# Mutating a minibinder against dephospho-CoA kinase

The target was bacterial dephospho-CoA kinase.

Target sequence: MVKWENYREKLEYLKKCFEEKECLSADVEVRLLLPGDEGFQLDRNVPYLLVRYYLDGDNYRERKIELFEYYLDKDIKELMSFLTALVKEFIAEVEQTEYGGG

Starting binder sequence: HNRNQHEINRLRRLIERLFSIIMMLAKWMREAMGKLEEAKGAGDEEKVEELEEEMEEIEEQLEFLMYRFMEAIDRLEEAEEEEEEEEEQ

Backbone model:
């Protein structure tokens, strides 16, 4: 169980980094959700990245990347690299499924 | 054959991203193993239990990602075989 309040400053930094980003893609929206935020959807008090890939209009695919405590204990540069890799892997998977046929 | 080459390129990108994630989790597993040794030496049984849970979670993630990695490699091999057949026509 992640005691997310102990990581609030790091989580706010990650939120800024991902939500202000144009470097991923124009079709991709990333939000960081904390327990208690409007739209929080987990039945556990674990922060997560909500990643959406929009196919057309309101048609999208999404994945929740839970931010486990052992992630949050990592150096911020290493954590950013890891989380960015997870987001890009999701993007690649959606593109393979929706556009590559395999 | 251009569509097949696009699929090959997408599969290679997916494989590269899966590999990068797997390598980083493997590094984190090694770090957790070192911390586990320290906790055992200190007799900190609560920390030992926490690290064992962390390592179990990492193992589950690695298992899932390795499955997806192997599946993507199998798909890439199929796509490369199809490309070779198309080039012979």
């Amino acid at each position: 169980m992640v005691k997310w309040e102990n990581y609030r400053e790091k989580l706010e930094y990650l939120k800024k980094c991902f939500e202000e980003k144009e470097c991923l893609s124009a079709d991709v929206e990333v939000r960081l959700l904390l327990p208690g935020d409007e739209g929080f959807q987990l039945d556990r008090n674990v922060p997560y990245l909500l990643v959406r890939y929009y196919l057309d209009g309101d048609n999208y695919r999404e994945r929740k990347i839970e931010l486990f405590e052992y992630y949050l204990d990592k150096d911020i540069k290493e954590l950013m690299s890891f989380l960015t890799a997870l987001v890009k892997e999701f993007i690649a998977e959606v593109e393979q499924t929706e556009y590559g046929g395999g | 054959h251009n569509r097949n080459q696009h699929e090959i390129n997408r599969l290679r990108r997916l494989i590269e991203r899966l590999f990068s994630i797997i390598m980083m989790l493997a590094k984190w597993m090694r770090e957790a193993m070192g911390k586990l040794e320290e906790a055992k030496g200190a007799g900190d049984e609560e920390k030992v239990e926490e690290l064992e849970e962390e390592m179990e979670e990492i193992e589950e993630q690695l298992e899932f990602l390795m499955y997806r990695f192997m599946e993507a490699i199998d798909r890439l091999e199929e796509a490369e075989e199809e490309e070779e057949e198309e080039e012979e026509q």

Every structure and binding outcome here came from prediction, with nothing measured experimentally.

## 1. S20E/F64Y

The predicted effect of S20E/F64Y was large and positive, and this variant became the working design. Neither S20, on the binder's first helix, nor F64, on its second, had consistently touched the target. Afterwards E20 just grazed target A85 and Y64 still had no lasting partner. The contacts did not explain the gain, and neither mutation could be credited alone.

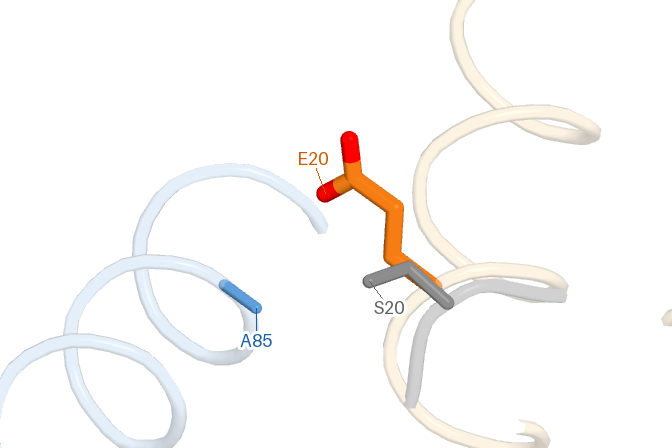
S20E beside target A85, with the old side chain in gray, the new one in orange and the target in blue. Only one of the repeated predictions is pictured each time, with dashes for its possible hydrogen bonds; a bond that most other predictions lack is treated as absent in the text.

## 2. R17Q/W28N

R17Q/W28N was expected to be a much weaker binder than the working design. On the first helix, R17 had rested against target K88 and E89, while W28 had contacted target Y70, Y71, K74 and F82 and hydrogen-bonded to E78. The variant could not be placed reliably on the target. Losing the broad tryptophan ring was a plausible cause, though the mutations were not tried separately.

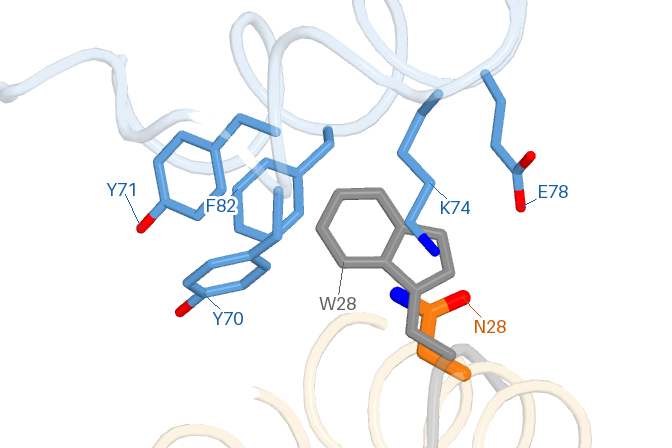
W28N laid onto the earlier design's pose, with target Y70, Y71, K74, E78 and F82.

## 3. E31Y/R75N

E31Y/R75N had a strongly negative predicted effect. Binder E31, on the first helix, had formed a salt bridge with target K74, whereas binder R75, on the second, had only brushed target Q96. No dependable bound arrangement emerged. Removing the charge pair may have mattered, but its share of the loss was unknown.

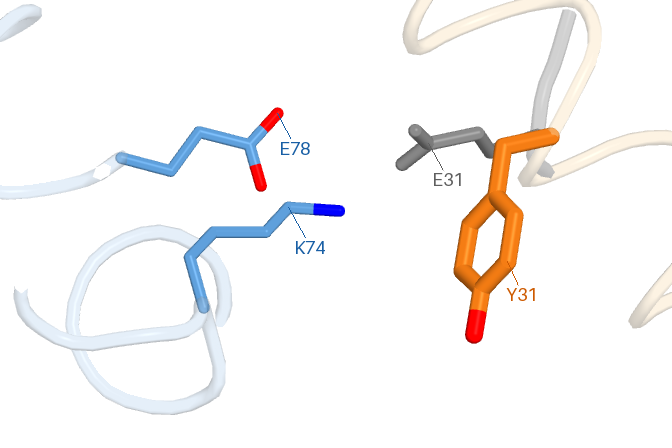
E31Y superimposed on the earlier design's pose, with target K74 and E78.

## 4. L25Y

With L25Y, the design was expected to bind far more weakly. The first-helix leucine had packed against target F82. Tyrosine kept that contact, reached target Y70 and Y71, and hydrogen-bonded to Y71. However, binder Q61 lost its hydrogen bonds to both target tyrosines, and binder W28 stopped packing against target E78. Accommodating the polar ring may have disturbed more than it added.

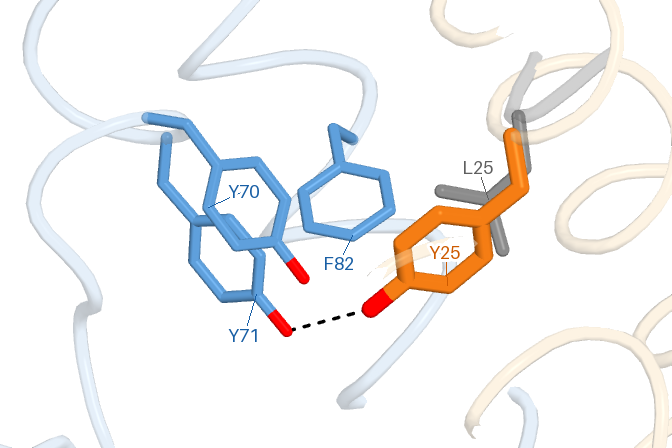
L25Y with target Y70, Y71 and F82.

## 5. E31D

For E31D, the predicted effect was negative. Aspartate, one carbon shorter than glutamate, lost the salt bridge to target K74 while staying near the like charge of target E78. A new hydrogen bond from the backbone of binder L11 to target Q96 did not make up the difference. The acid probably needed glutamate's length to reach its partner.

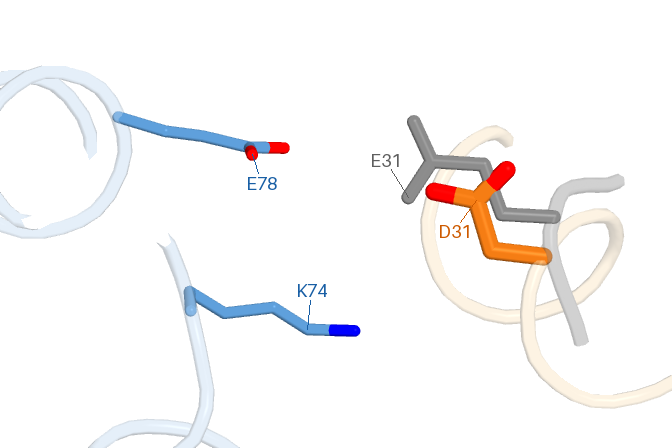
E31D with target K74 and E78.

## 6. I58V

I58V yielded what was expected to be a much weaker binder. The second-helix isoleucine had leaned on target Y70, and with valine the binder's placement became uncertain. Only a methyl group was removed, which suggested that a close fit against that ring mattered.

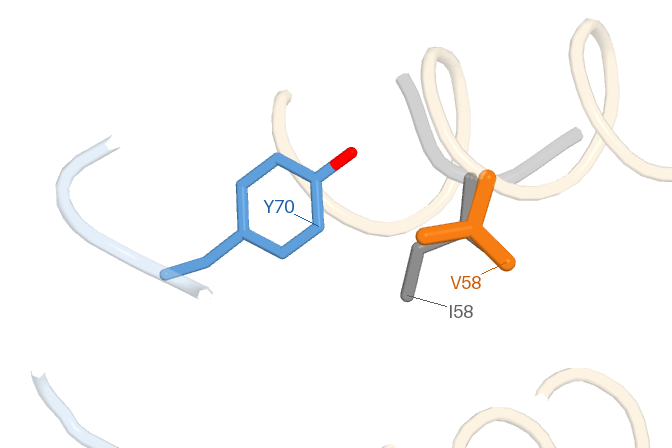
I58V laid onto the earlier design's pose, beside target Y70.

## 7. E7L/I21L

The predicted effect of E7L/I21L, both on the first helix, was strongly negative. Binder position 7 traded a hydrogen bond to target Q96 for packing against target G100. Binder L21 retained isoleucine's contacts with target A85, L86 and E89 and added F82. The lost hydrogen bond, the altered branching at position 21, or both could have been responsible.

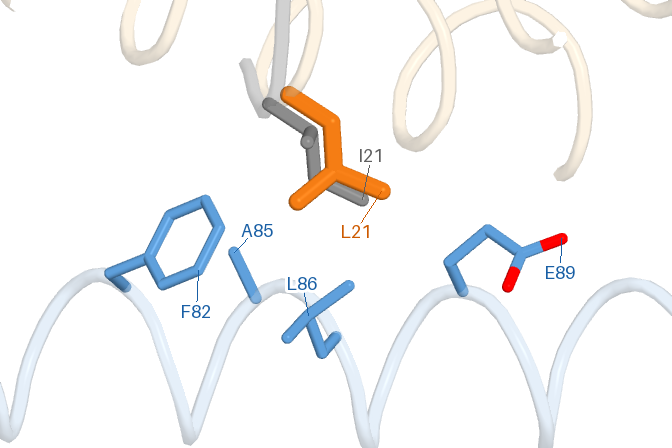
I21L with target F82, A85, L86 and E89.

## 8. L25A

Much weaker binding was expected from L25A. Leucine had met the ring of target F82, but the alanine variant gave no trustworthy model of the complex. A lone methyl group was probably too short to cover this hydrophobic spot.

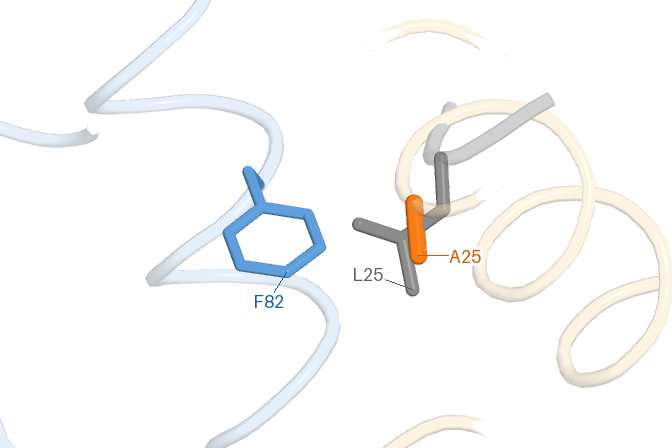
L25A with target F82.

## 9. R17F/E54Y

R17F/E54Y was expected to be a weaker binder. Binder F17 kept the contacts with target K88 and E89, added A92 and removed a positive charge near K88. On the second helix, Y54 still touched target Y70 and gained a hydrogen bond to target K74. Meanwhile, binder W28 and I58 both lost their packing against Y70. That may have outweighed the gains, although it could not be traced to either mutation.

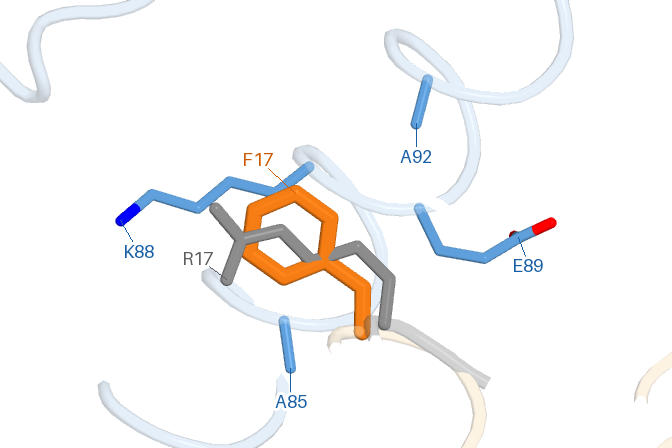
R17F with target A85, K88, E89 and A92.

## 10. L25I

L25I carried a large negative predicted effect. Where leucine had sat against target F82, isoleucine left the binding mode too uncertain for contacts to be read. The two are equal in size, so branching nearer the backbone may have fitted this site less well.

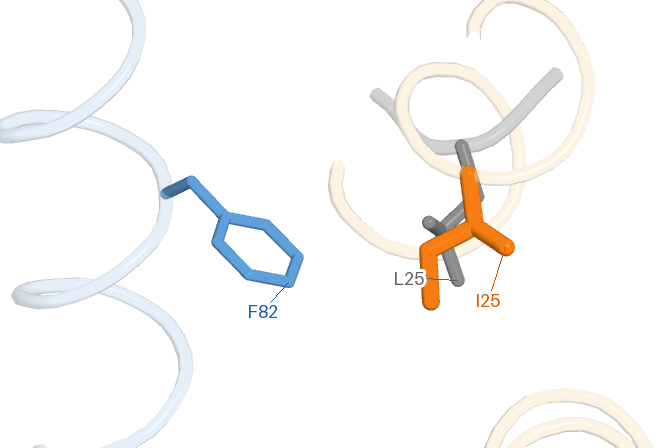
L25I with target F82.

## 11. R12E

The predicted effect of R12E was roughly neutral, and it was not kept. Neither side chain at this first-helix position made lasting contact with the target, which probably explained why reversing the charge mattered so little.

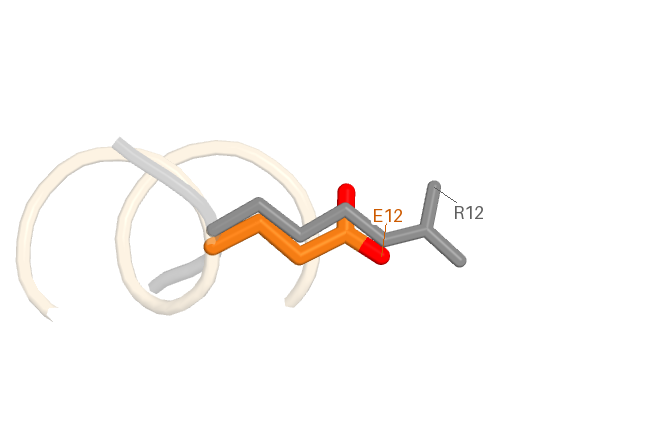
R12E, with no target residue near enough to be drawn.

## 12. E54R

E54R was expected to be a stronger binder and became the working design, retaining S20E/F64Y. Arginine preserved glutamate's packing against target Y70 and formed a salt bridge with target D73. Binder K35 also no longer sat near the like charge of target K74. A long, positive side chain seemed to suit a spot with both an aromatic ring and an acid.

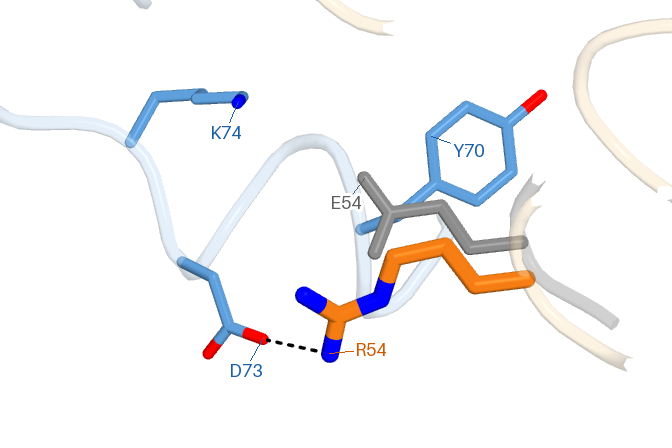
E54R with target Y70, D73 and K74.

## 13. M24F

M24F left predicted binding about level with the new working design and was not adopted. On the first helix, methionine had contacted target F82 and A85, while phenylalanine lay against target E78, S81 and F82. The ring appeared to exchange one patch of contact for another of similar value.

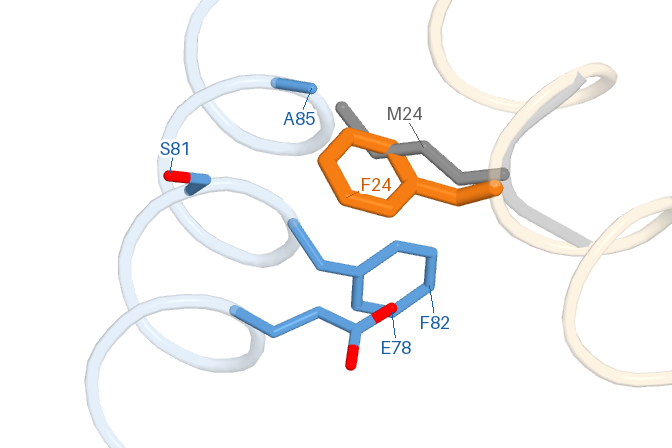
M24F with target E78, S81, F82 and A85.

## 14. L25I

When L25I was tried with R54 in place, its predicted effect was negative. This time isoleucine was modelled against target F82, as leucine had been, and binder Q61 gained packing against target Y71. The loss was smaller than in variant 10, and these contacts did not account for it.

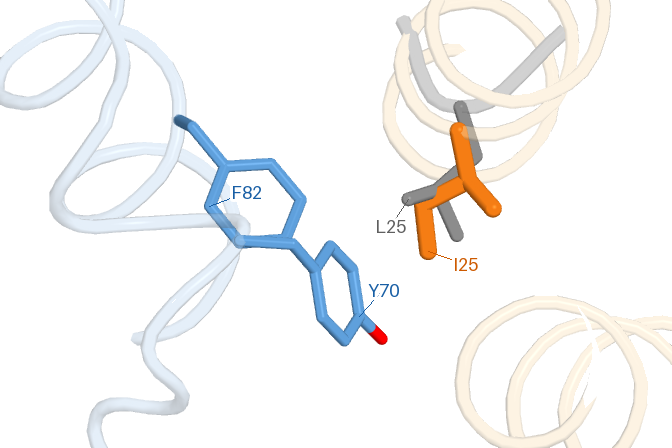
L25I with target Y70 and F82.

## 15. E57D

E57D made little difference to expected binding, so the working design stood. Both acids at this second-helix position rested against target Y70, suggesting that this contact did not require glutamate's extra length.

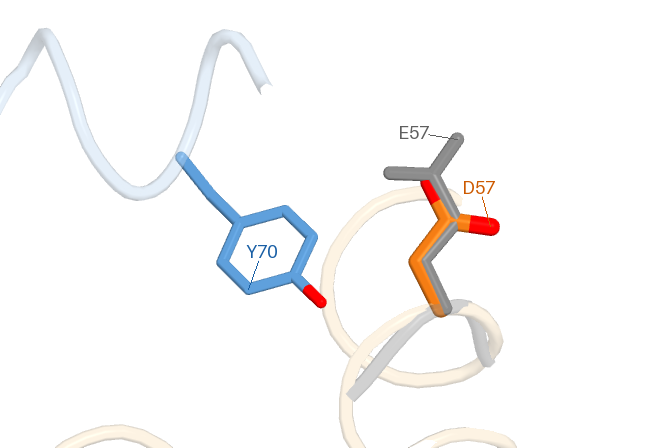
E57D beside target Y70.

## 16. E57H

E57H had a positive predicted effect and was carried forward. Glutamate had packed only against target Y70. Histidine kept that contact, hydrogen-bonded to the same residue and also reached target F68. Its flat, polar ring can both lie against aromatic groups and form hydrogen bonds, which likely explained the gain.

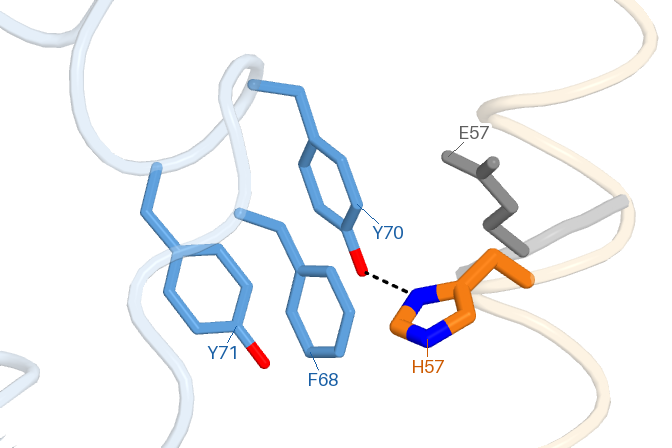
E57H with target F68, Y70 and Y71.

## 17. L25F

L25F was expected to bind about as well as the working design and was set aside. Phenylalanine maintained leucine's contact with target F82 and added Y71, while binder M24 lost touch with target S81. A ring could evidently fit, hinting that the hydroxyl had been the problem in L25Y, though that mutation was made on an earlier working design.

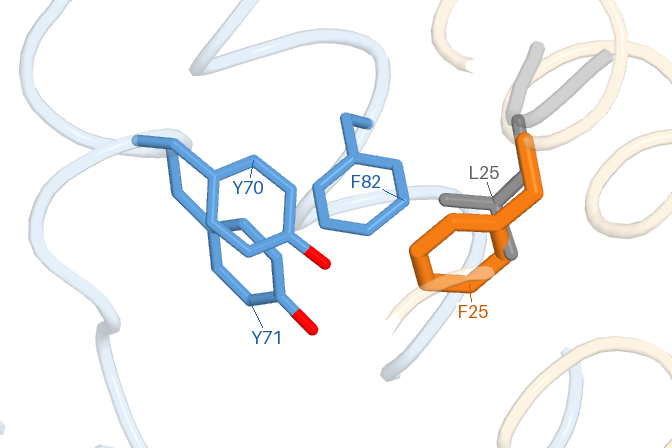
L25F with target Y70, Y71 and F82.

## 18. I58Y

A weaker binder was expected from I58Y. Tyrosine contacted target Y70 as isoleucine had, but binder W28 lost its own contact with that residue, perhaps crowded out by the larger ring. Together with I58V, this pointed to a narrow size preference at position 58.

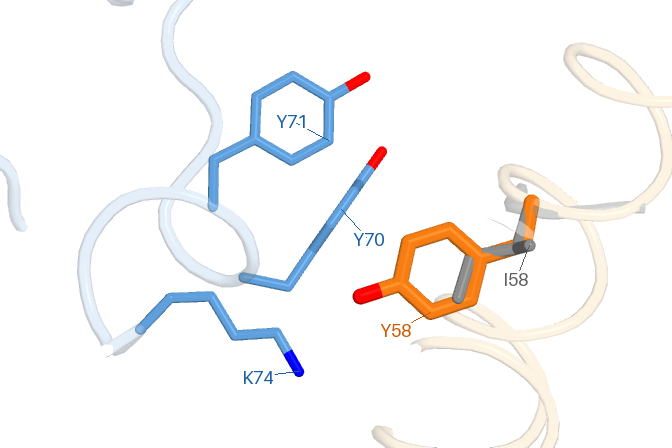
I58Y with target Y70, Y71 and K74.

## The final design and what the predictions favored

The best design overall was variant 16, carrying S20E/E54R/E57H/F64Y. It was expected to be a much stronger binder than the starting design, and its interface was modelled with confidence.

Final binder sequence: HNRNQHEINRLRRLIERLFEIIMMLAKWMREAMGKLEEAKGAGDEEKVEELEERMEHIEEQLEYLMYRFMEAIDRLEEAEEEEEEEEEQ

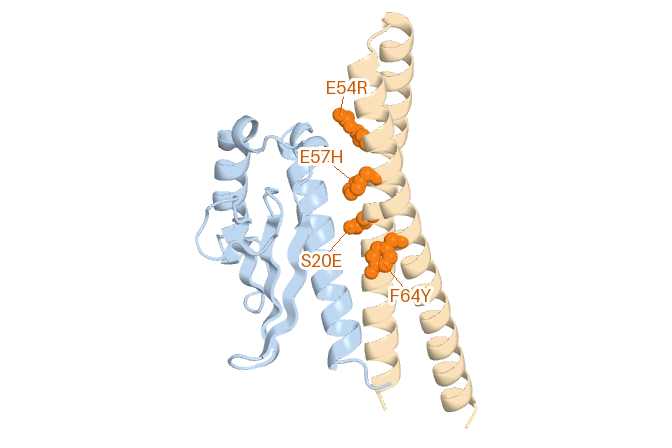
The whole final complex, with the target in pale blue, the binder in pale orange and the side chains that differ from the start as orange spheres.

The predictions favored close packing around target Y70, Y71 and F82. On the binder, this meant the wide ring of W28, isoleucine at 58, and leucine or phenylalanine at 25, with methionine or phenylalanine serving at 24. Binder R10, L11, L14, R17, L18 and I21 extended the interface along the target helix from A85 to Y99, though none was mutated alone.

Around that core, the predictions favored polar side chains that reached a partner: glutamate at 31 for target K74, histidine at 57 for target F68 and Y70, and arginine at 54 beside target Y70. The salt bridge from R54 to target D73 was absent from the final model, so its role was less certain. Binder K27 paired with target E78, and binder R68 with target E89 and E93, but neither was varied. S20E/F64Y was worth keeping as a pair, despite its unexplained benefit.

The predictions argued against shortening binder E31, shrinking or enlarging I58, placing alanine, isoleucine or tyrosine at 25, and probably replacing W28 with a small polar residue. They also disfavored variants that gained new contacts while W28 lost some of its own.